Editing an antibody against a corrinoid methyltransferase

The starting design is an antibody Fv whose heavy and light chains both meet a mostly helical face of 5-methyltetrahydrofolate:corrinoid/iron-sulfur protein co-methyltransferase from Eubacteriales. Every structure and outcome here comes from prediction, and none from experiment.

Target, possibly one domain of the protein: MEIIGELINTSRKLISEAVKKKDGQYIRNIAKLQQESGATYIDVNCGTFMQNEVETMEWLVDNVLQGCNLPLCIDSPNPLALDAGLGKSKNGRTMINSIK

Starting design: VH: QVQLTESGPGLVAPSQSLSITCTVSGFSLLAYDVHWVRQPPGKGLEWLVVIQYDGKEGYNSALKSRLSISKDNSKSQVFLKMNSLQTDDTAMYYCARSSKMNYWGQGTTLTVSS VL: DIELTQSPATLSVTPGDSVSLSCRASQSIYGYLHWYQQKSHESPRLLIKYADSLDSGIPSRFSGSGSGTDFTLSINSVETEDFGMYFCQQSDETPYTFGGGTKLEIK

Predicted starting complex, target first:
Amino acid sequence: MEIIGELINTSRKLISEAVKKKDGQYIRNIAKLQQESGATYIDVNCGTFMQNEVETMEWLVDNVLQGCNLPLCIDSPNPLALDAGLGKSKNGRTMINSIK
Amino acid sequence: QVQLTESGPGLVAPSQSLSITCTVSGFSLLAYDVHWVRQPPGKGLEWLVVIQYDGKEGYNSALKSRLSISKDNSKSQVFLKMNSLQTDDTAMYYCARSSKMNYWGQGTTLTVSS
Amino acid sequence: DIELTQSPATLSVTPGDSVSLSCRASQSIYGYLHWYQQKSHESPRLLIKYADSLDSGIPSRFSGSGSGTDFTLSINSVETEDFGMYFCQQSDETPYTFGGGTKLEIK
């Protein structure tokens, strides 16, 4: 059974504020909580963030990978952000959510 | 693999202009910002300018009147120009990728001397 | 412009000692603080990004902490290869700025 943790999304106010302030501990805590609550994948989505989506995705993925050991799904319509998210994991722990 | 390489004139007379090029490989200038940073001999690091992935520019406020930056995405090149050089512009000039500067070039030395 | 003040200016230590380097910002820069090592005749090398995240390939004896205005780089059990200059840098707002550096040298 696959249970996707979807809390790491910049459309959420607290996530957006953490990204804006580069509060990595908050992101790591959220990733940890999703794993402890039974998630089997973590979705990472920064498509609604108003600044540099590529660097934002890199930062988010880096912190999520530090906060849990689950596989990640990189969720973005921007192919450059998808590539950046995949570049942060060399162990096959990330995948693309190809919506379009 | 990510690489940045600076090339410039080496020696320039006072009042002349500097033109240096950062050639990048292993990443797209459409995805990442490139920064210029200089270091006078035996001294600390001074941030000069950025050209962002989307073409926006940001300048050191003390040097803004003398600096310009541009890029050619298709040639993977970033260009720095600095006018009205003086002897205290003598330094190592680096280009670096991203605001956290996780990749640096090896630098190119500029000496401003008459 | 945001001023970064590093202290001390010089640390003289013996390999095996543990040390802490300070960087203080003139205003809050949140988590937008990065640490670099620079050895003689080399380009700077990123050690810690965004205050507390090790860059890829950096030994785990390096760690970073802090947020807002006060930041610390710690080296647990200094190795001979660690001697050199250390700089902090902020990326909260342009112009980006560097601290004046701390020299880590052998006692």
């Amino acid at each position: 059974m696959e249970i996707i943790g979807e809390l790491i999304n910049t459309s959420r106010k607290l996530i957006s504020e953490a990204v804006k302030k580069k509060d990595g501990q908050y992101i790591r805590n959220i990733a940890k909580l999703q794993q402890e609550s039974g998630a089997t994948y973590i979705d990472v989505n920064c498509g609604t963030f108003m600044q540099n989506e590529v660097e934002t995705m890199e930062w988010l993925v880096d912190n999520v990978l530090q906060g849990c050991n689950l596989p990640l799904c990189i969720d973005s319509p921007n192919p450059l952000a998808l590539d950046a998210g995949l570049g942060k994991s060399k162990n096959g722990r990330t995948m693309i959510n190809s919506i379009k | 693999q990510v690489q940045l390489t600076e090339s410039g004139p080496g020696l320039v007379a006072p009042s002349q202009s500097l033109s240096i090029t950062c050639t990048v490989s292993g990443f797209s200038l459409l995805a990442y910002d490139v920064h210029w940073v200089r270091q006078p001999p035996g001294k600390g690091l001074e941030w000069l300018v950025v050209i962002q992935y989307d073409g926006k520019e940001g300048y050191n406020s003390a040097l803004k009147s003398r600096l310009s930056i541009s890029k050619d995405n298709s040639k993977s090149q970033v260009f720095l120009k600095m006018n009205s050089l003086q002897t205290d512009d003598t330094a190592m000039y680096y280009c670096a990728r991203s605001s956290k500067m996780n990749y640096w070039g090896q630098g190119t030395t500029l000496t401003v001397s008459s | 412009d945001i001023e970064l003040t590093q202290s001390p200016a010089t640390l003289s230590v013996t390999p095996g000692d543990s040390v802490s380097l300070s960087c203080r910002a003139s205003q809050s820069i949140y988590g937008y603080l990065h640490w670099y090592q620079q050895k003689s005749h080399e380009s700077p090398r990123l050690l810690i990004k965004y205050a507390d995240s090790l860059d890829s390939g950096i030994p785990s004896r390096f760690s970073g902490s802090g947020s807002g205005t006060d930041f610390t780089l710690s080296i647990n059990s200094v190795e001979t290869e660690d001697f050199g200059m250390y700089f902090c840098q902020q990326s909260d707002e342009t112009p980006y700025t560097f601290g004046g550096g701390t020299k880590l040298e052998i006692k």

Numbering is sequential along each chain. Binder residues are marked heavy or light, and all others belong to the target.

The heavy chain sits over N52, V54, E55 and E58, with heavy Y32 and heavy K100 both bonding to E58. Light CDR-L1 lies along K20, K21 and K22. Nearby, light Y50 rests against K22 and W59, while light D52 and light K49 form salt bridges with R28 and D62. This is the initial working design.

What happens with light Y50→W and light S53→F in CDR-L2? The mutant outperforms the start in silico and becomes the working design. Tryptophan keeps K22 and W59 and reaches E55, while phenylalanine lies against D62, N63 and Q66, which serine only grazed. Broader coverage probably helps, though the edits share the credit. Heavy S98 loses its hydrogen bond to E55, and heavy D33 no longer crowds that like charge.

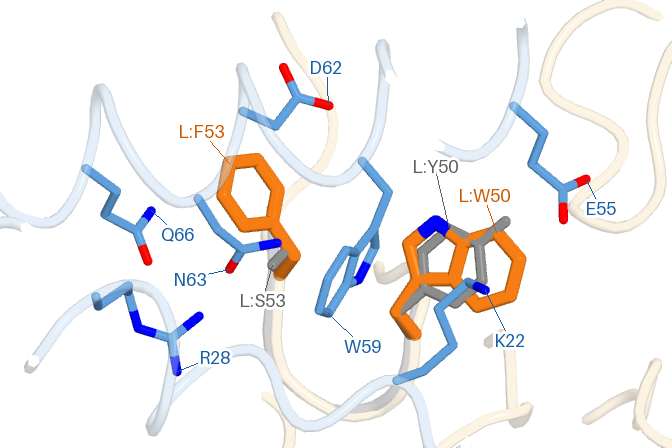
Light Y50→W and light S53→F near K22, E55, W59, D62, N63 and Q66, with old side chains gray, new ones orange and target residues blue. Only one of the repeated predictions is pictured each time, with dashes for its possible hydrogen bonds; the text counts only contacts that most of the models share.

How do heavy Y53→I, heavy S99→A and light W50→N fare? They are predicted to be strongly deleterious, and the antibody cannot be placed reliably. The old residues supplied contact with N52, a hydrogen bond to E55, and a broad ring against K22, E55 and W59, respectively. Any of these could be missed.

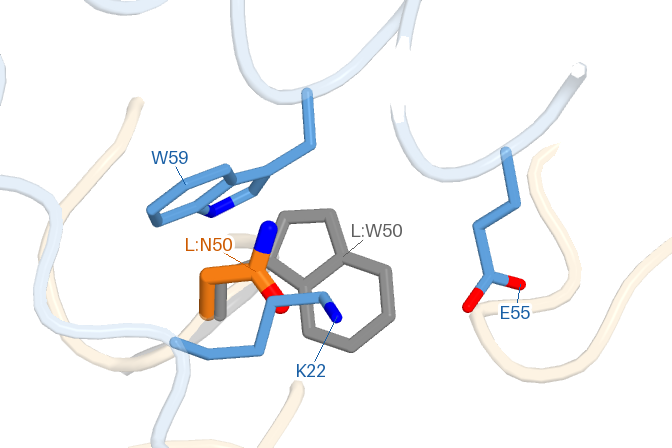
Light W50→N, overlaid on the earlier pose, beside K22, E55 and W59.

What about heavy L30→I, heavy Y53→L and light F53→L? This mutant outperforms the working design in silico and replaces it. In CDR-H1, isoleucine settles against L80, which leucine only brushed. Heavy L53 gives up N52 and merely skims Q51, and light L53 retains only N63. The hydrophobic contact with L80 may outweigh those losses, but it is not tested alone.

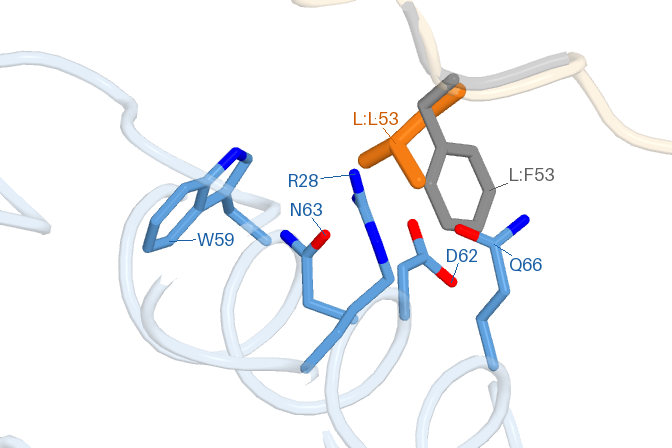
Light F53→L near R28, W59, D62, N63 and Q66.

How does the interface take heavy Y32→H, light Y32→W and light K49→H? The mutant underperforms badly in silico. Heavy H32 loses the hydrogen bond to E58 and most contact with V54. Light H49, in the framework, gives up the salt bridge to D62. Light W32 still bonds to the K20 backbone but leaves K21, and heavy K100 now sits near the like-charged K88. The lost bonds to acidic residues are plausible causes.

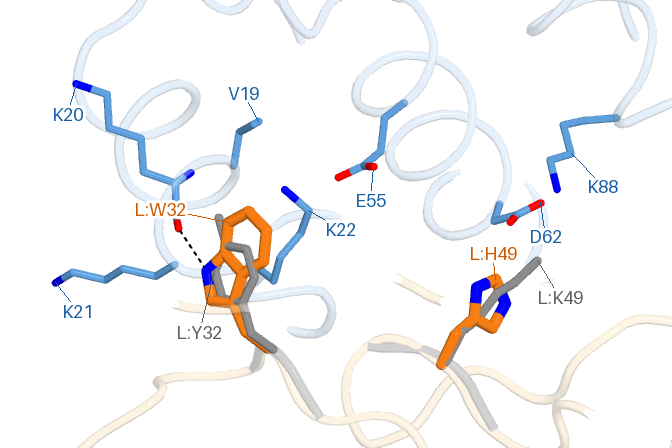
Light Y32→W and light K49→H near K20, K21, K22, E55, D62 and K88.

What does light G31→P do alone? It is predicted to be highly deleterious, leaving no dependable placement. This CDR-L1 glycine makes a backbone-to-backbone hydrogen bond with K21. Proline has no amide hydrogen and restricts the backbone, so it probably disrupts that pairing or the loop's shape.

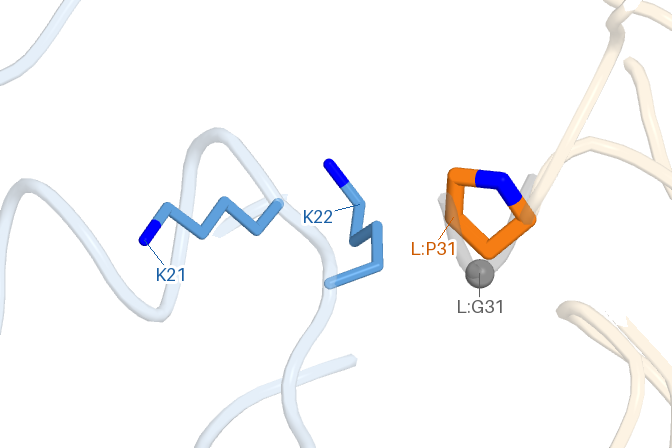
Light G31→P beside K21 and K22.

What follows from heavy Y32→E with light K49→R? The mutant underperforms severely in silico, and its position is uncertain. Glutamate removes the ring against V54 and would put a negative charge where tyrosine bonded to E58. Arginine keeps the charge that paired with D62, making glutamate the likelier culprit, though its extra bulk could also matter.

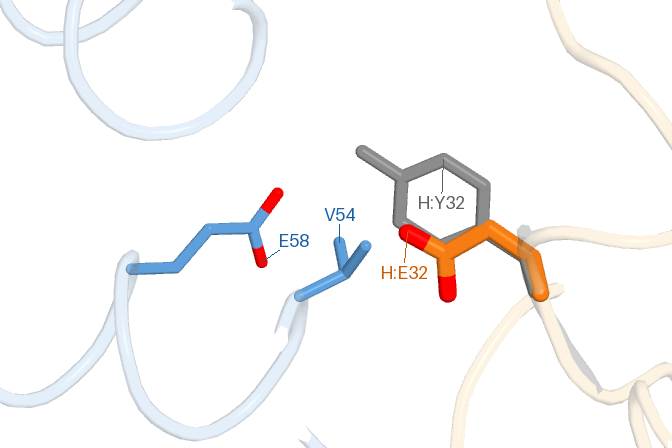
Heavy Y32→E, overlaid on the earlier pose, beside V54 and E58.

How do heavy A31→L, light Y32→Q and light L53→F compare? The set is predicted to be very deleterious, with no trustworthy binding arrangement. Leucine may crowd L80, where alanine fitted, and glutamine removes the ring lying along K20 to K22. Light F53 has already been accommodated near N63, so it is less suspect.

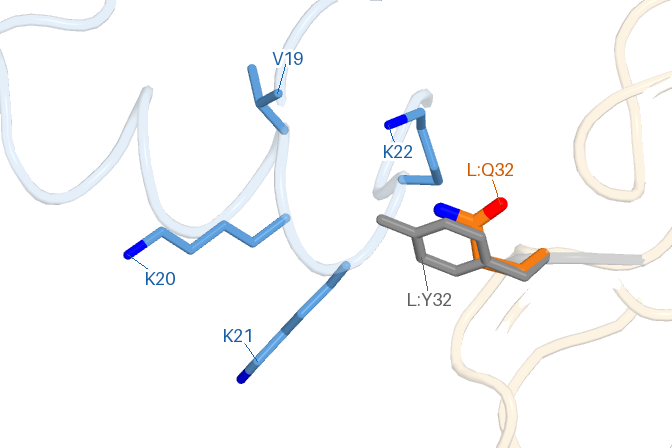
Light Y32→Q, overlaid on the earlier pose, beside V19, K20, K21 and K22.

What is the effect of light L53→N? It underperforms the working design in silico. Asparagine exchanges leucine's packing against N63 for a hydrogen bond, and heavy I30 slips off L80. Although this patch is polar, covering it seems worth more than an exposed bond that competes with water.

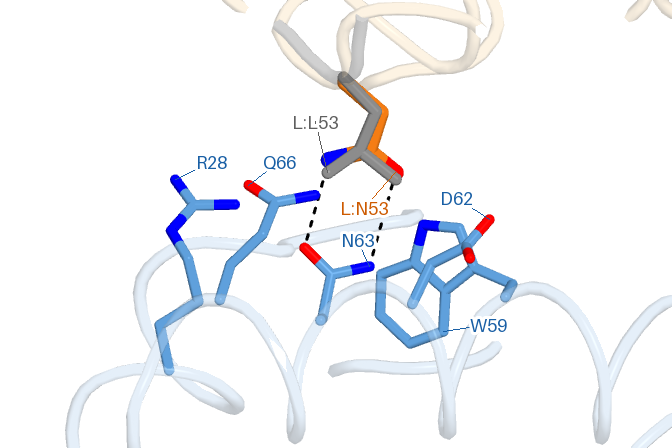
Light L53→N near R28, W59, D62, N63 and Q66.

And heavy S99→T with light Y32→F? The pair is predicted to be deleterious. Threonine preserves the CDR-H3 hydrogen bond to E55. Phenylalanine still lies along K20 to K22 but lacks the hydroxyl that bonded to the K20 backbone. That loss is a reasonable explanation, although heavy A31 also leaves L80.

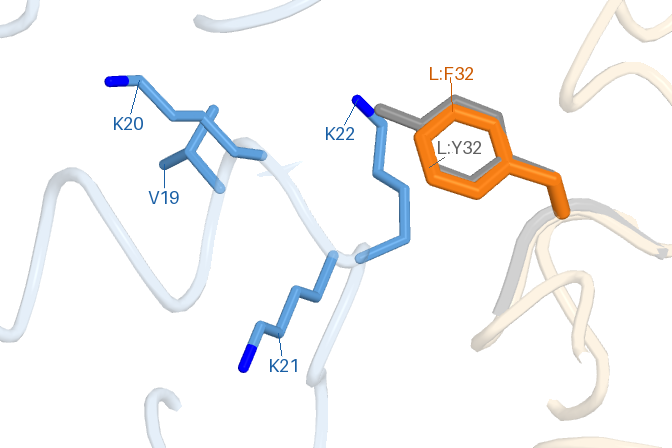
Light Y32→F beside V19, K20, K21 and K22.

What comes of heavy A31→R, heavy D54→H and light L53→W? In silico the mutant underperforms by a wide margin and finds no convincing position. Arginine brings bulk and charge toward hydrophobic L80, and tryptophan may be too large beside N63. Heavy D54 had no stable target contact, so its part is unclear.

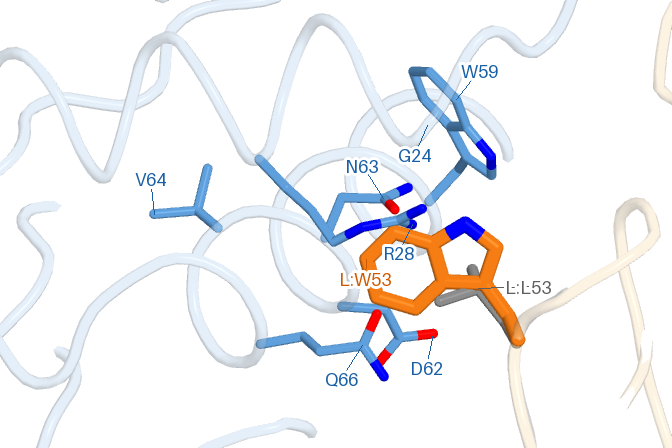
Light L53→W, overlaid on the earlier pose, near R28, W59, D62, N63 and Q66.

Where do heavy K100→N and light D52→E lead? They are predicted to be deleterious. Glutamate maintains the salt bridge with R28, whereas the shorter, neutral asparagine loses the one with E58 and finds no lasting partner. The missing charge pair probably accounts for the decline.

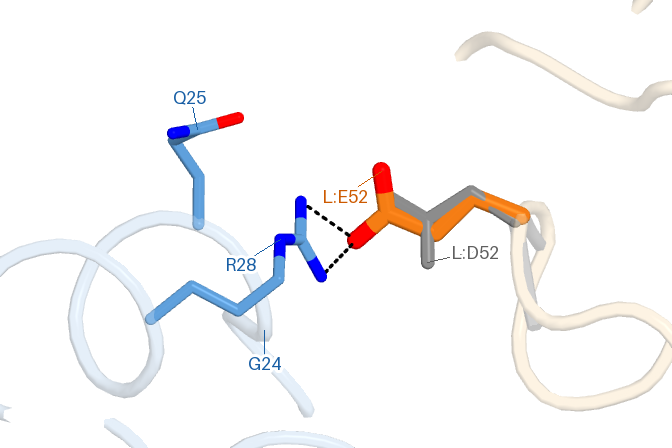
Light D52→E beside G24, Q25 and R28.

How about heavy L53→M, heavy D54→N and light G31→K? This mutant underperforms in silico. Neither CDR-H2 replacement holds a target contact, though little was there before. Light K31 touches K22 but loses the backbone bond to K21, while light Y30 leaves K21 and light Y32 loses packing with K20 and K21. A lysine facing three lysines may unsettle the loop.

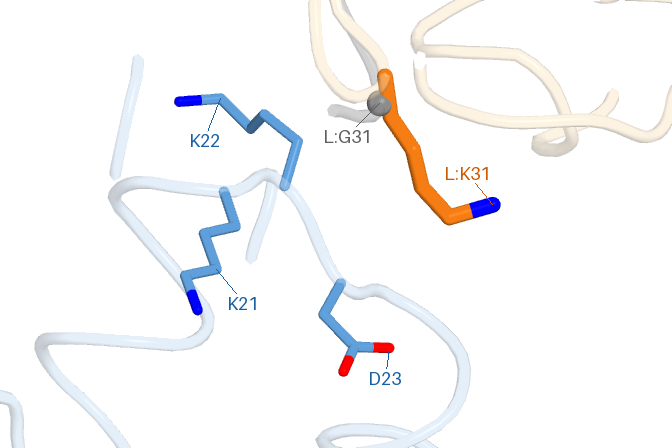
Light G31→K beside K21, K22 and D23.

What do light Y32→H and light L53→F bring? The combination is predicted to be beneficial and becomes the working design. Histidine keeps the hydrogen bond to the K20 backbone, though its smaller ring rests only against K22. Phenylalanine extends coverage from N63 to D62 and Q66. That spread may explain the gain, but neither edit is isolated.

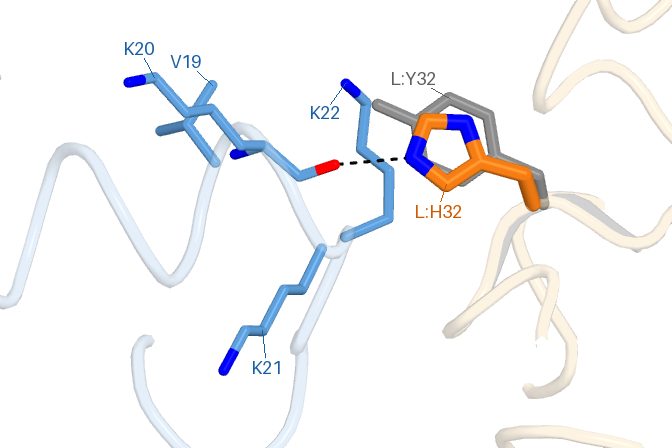
Light Y32→H beside V19, K20, K21 and K22.

What results from heavy K56→S, light D52→W and light F53→Q? The mutant greatly underperforms in silico. Tryptophan leans against G24 and R28 but cannot form the salt bridge. Glutamine trades the ring's coverage for hydrogen bonds to W59 and N63. Heavy position 56 has no persistent target contact either way, which points toward the light edits.

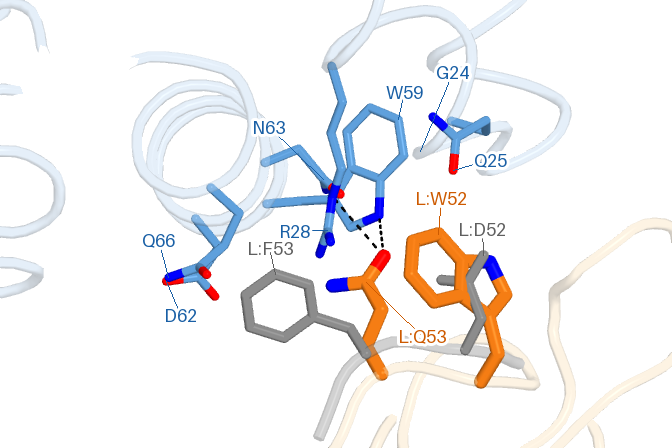
Light F53→Q and light D52→W near G24, R28, W59, D62, N63 and Q66.

How do heavy Y32→M, light G31→R and light S56→G perform? They are predicted to be strongly deleterious. Methionine retains V54 but loses both packing and hydrogen bonding with E58. Arginine keeps the backbone bond to K21 and adds contact with K22 and D23, while light position 56 stays disengaged. Losing E58 may be the main cost, though added positive charge among lysines could contribute.

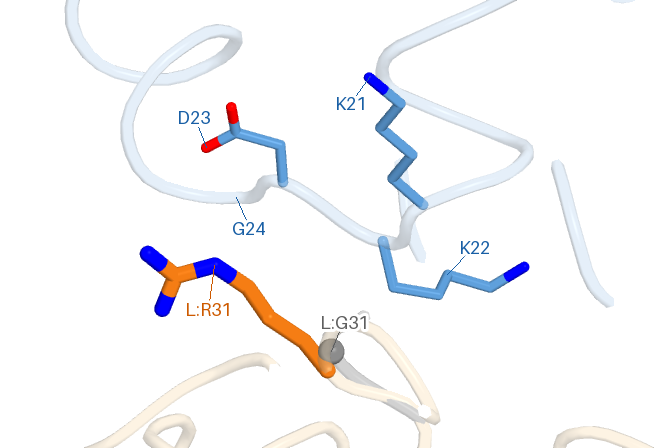
Light G31→R beside K21, K22, D23 and G24.

What does heavy L53→Y do by itself? It outperforms the working design in silico and is kept. Leucine by now has no consistent target contact, whereas the restored tyrosine lies against N52 and hydrogen-bonds to its backbone. This suggests that the earlier mutant carrying heavy Y53→L advanced despite that edit.

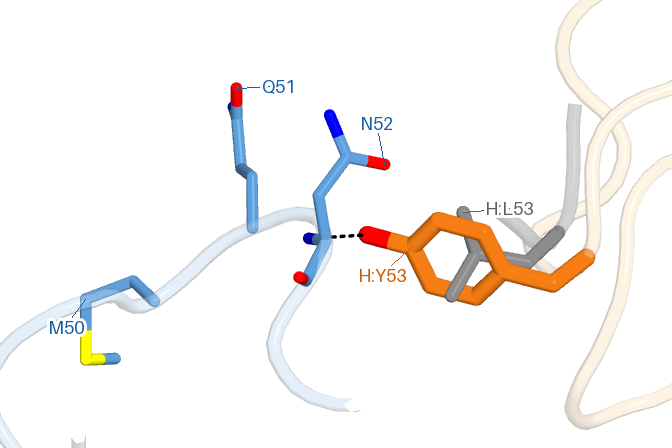
Heavy L53→Y beside M50, Q51 and N52.

This mutant is the best overall and far outperforms the start in silico, with a confidently predicted interface. Its net edits are heavy L30→I, light Y32→H, light Y50→W and light S53→F.

Final design: VH: QVQLTESGPGLVAPSQSLSITCTVSGFSLIAYDVHWVRQPPGKGLEWLVVIQYDGKEGYNSALKSRLSISKDNSKSQVFLKMNSLQTDDTAMYYCARSSKMNYWGQGTTLTVSS VL: DIELTQSPATLSVTPGDSVSLSCRASQSIYGHLHWYQQKSHESPRLLIKWADFLDSGIPSRFSGSGSGTDFTLSINSVETEDFGMYFCQQSDETPYTFGGGTKLEIK

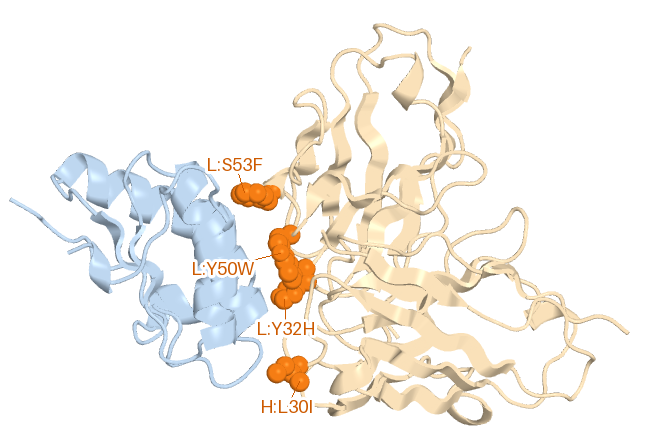
The final complex, with the target pale blue, the binder pale orange and side chains that differ from the start as orange spheres.

Against this target, the predictions favor aromatic coverage supported by specific polar bonds. On the heavy chain, that means tyrosines at 32 for V54 and E58 and at 53 for N52, serine at 99 for E55, lysine at 100 for E58, and isoleucine and alanine at 30 and 31 against L80. On the light chain, it means tyrosine at 30 and glycine at 31 against K21, a modest ring at 32 that can bond to the K20 backbone, tryptophan at 50 across K22, E55 and W59, and phenylalanine at 53 over D62, N63 and Q66. Light K49 and light D52 supply the charges that match D62 and R28.

The predictions disfavor proline at light 31 and asparagine at light 53 most directly. Combined edits also argue against positive charge at light 31, bulk at heavy 31, replacing heavy Y32, and giving up any of the three salt bridges.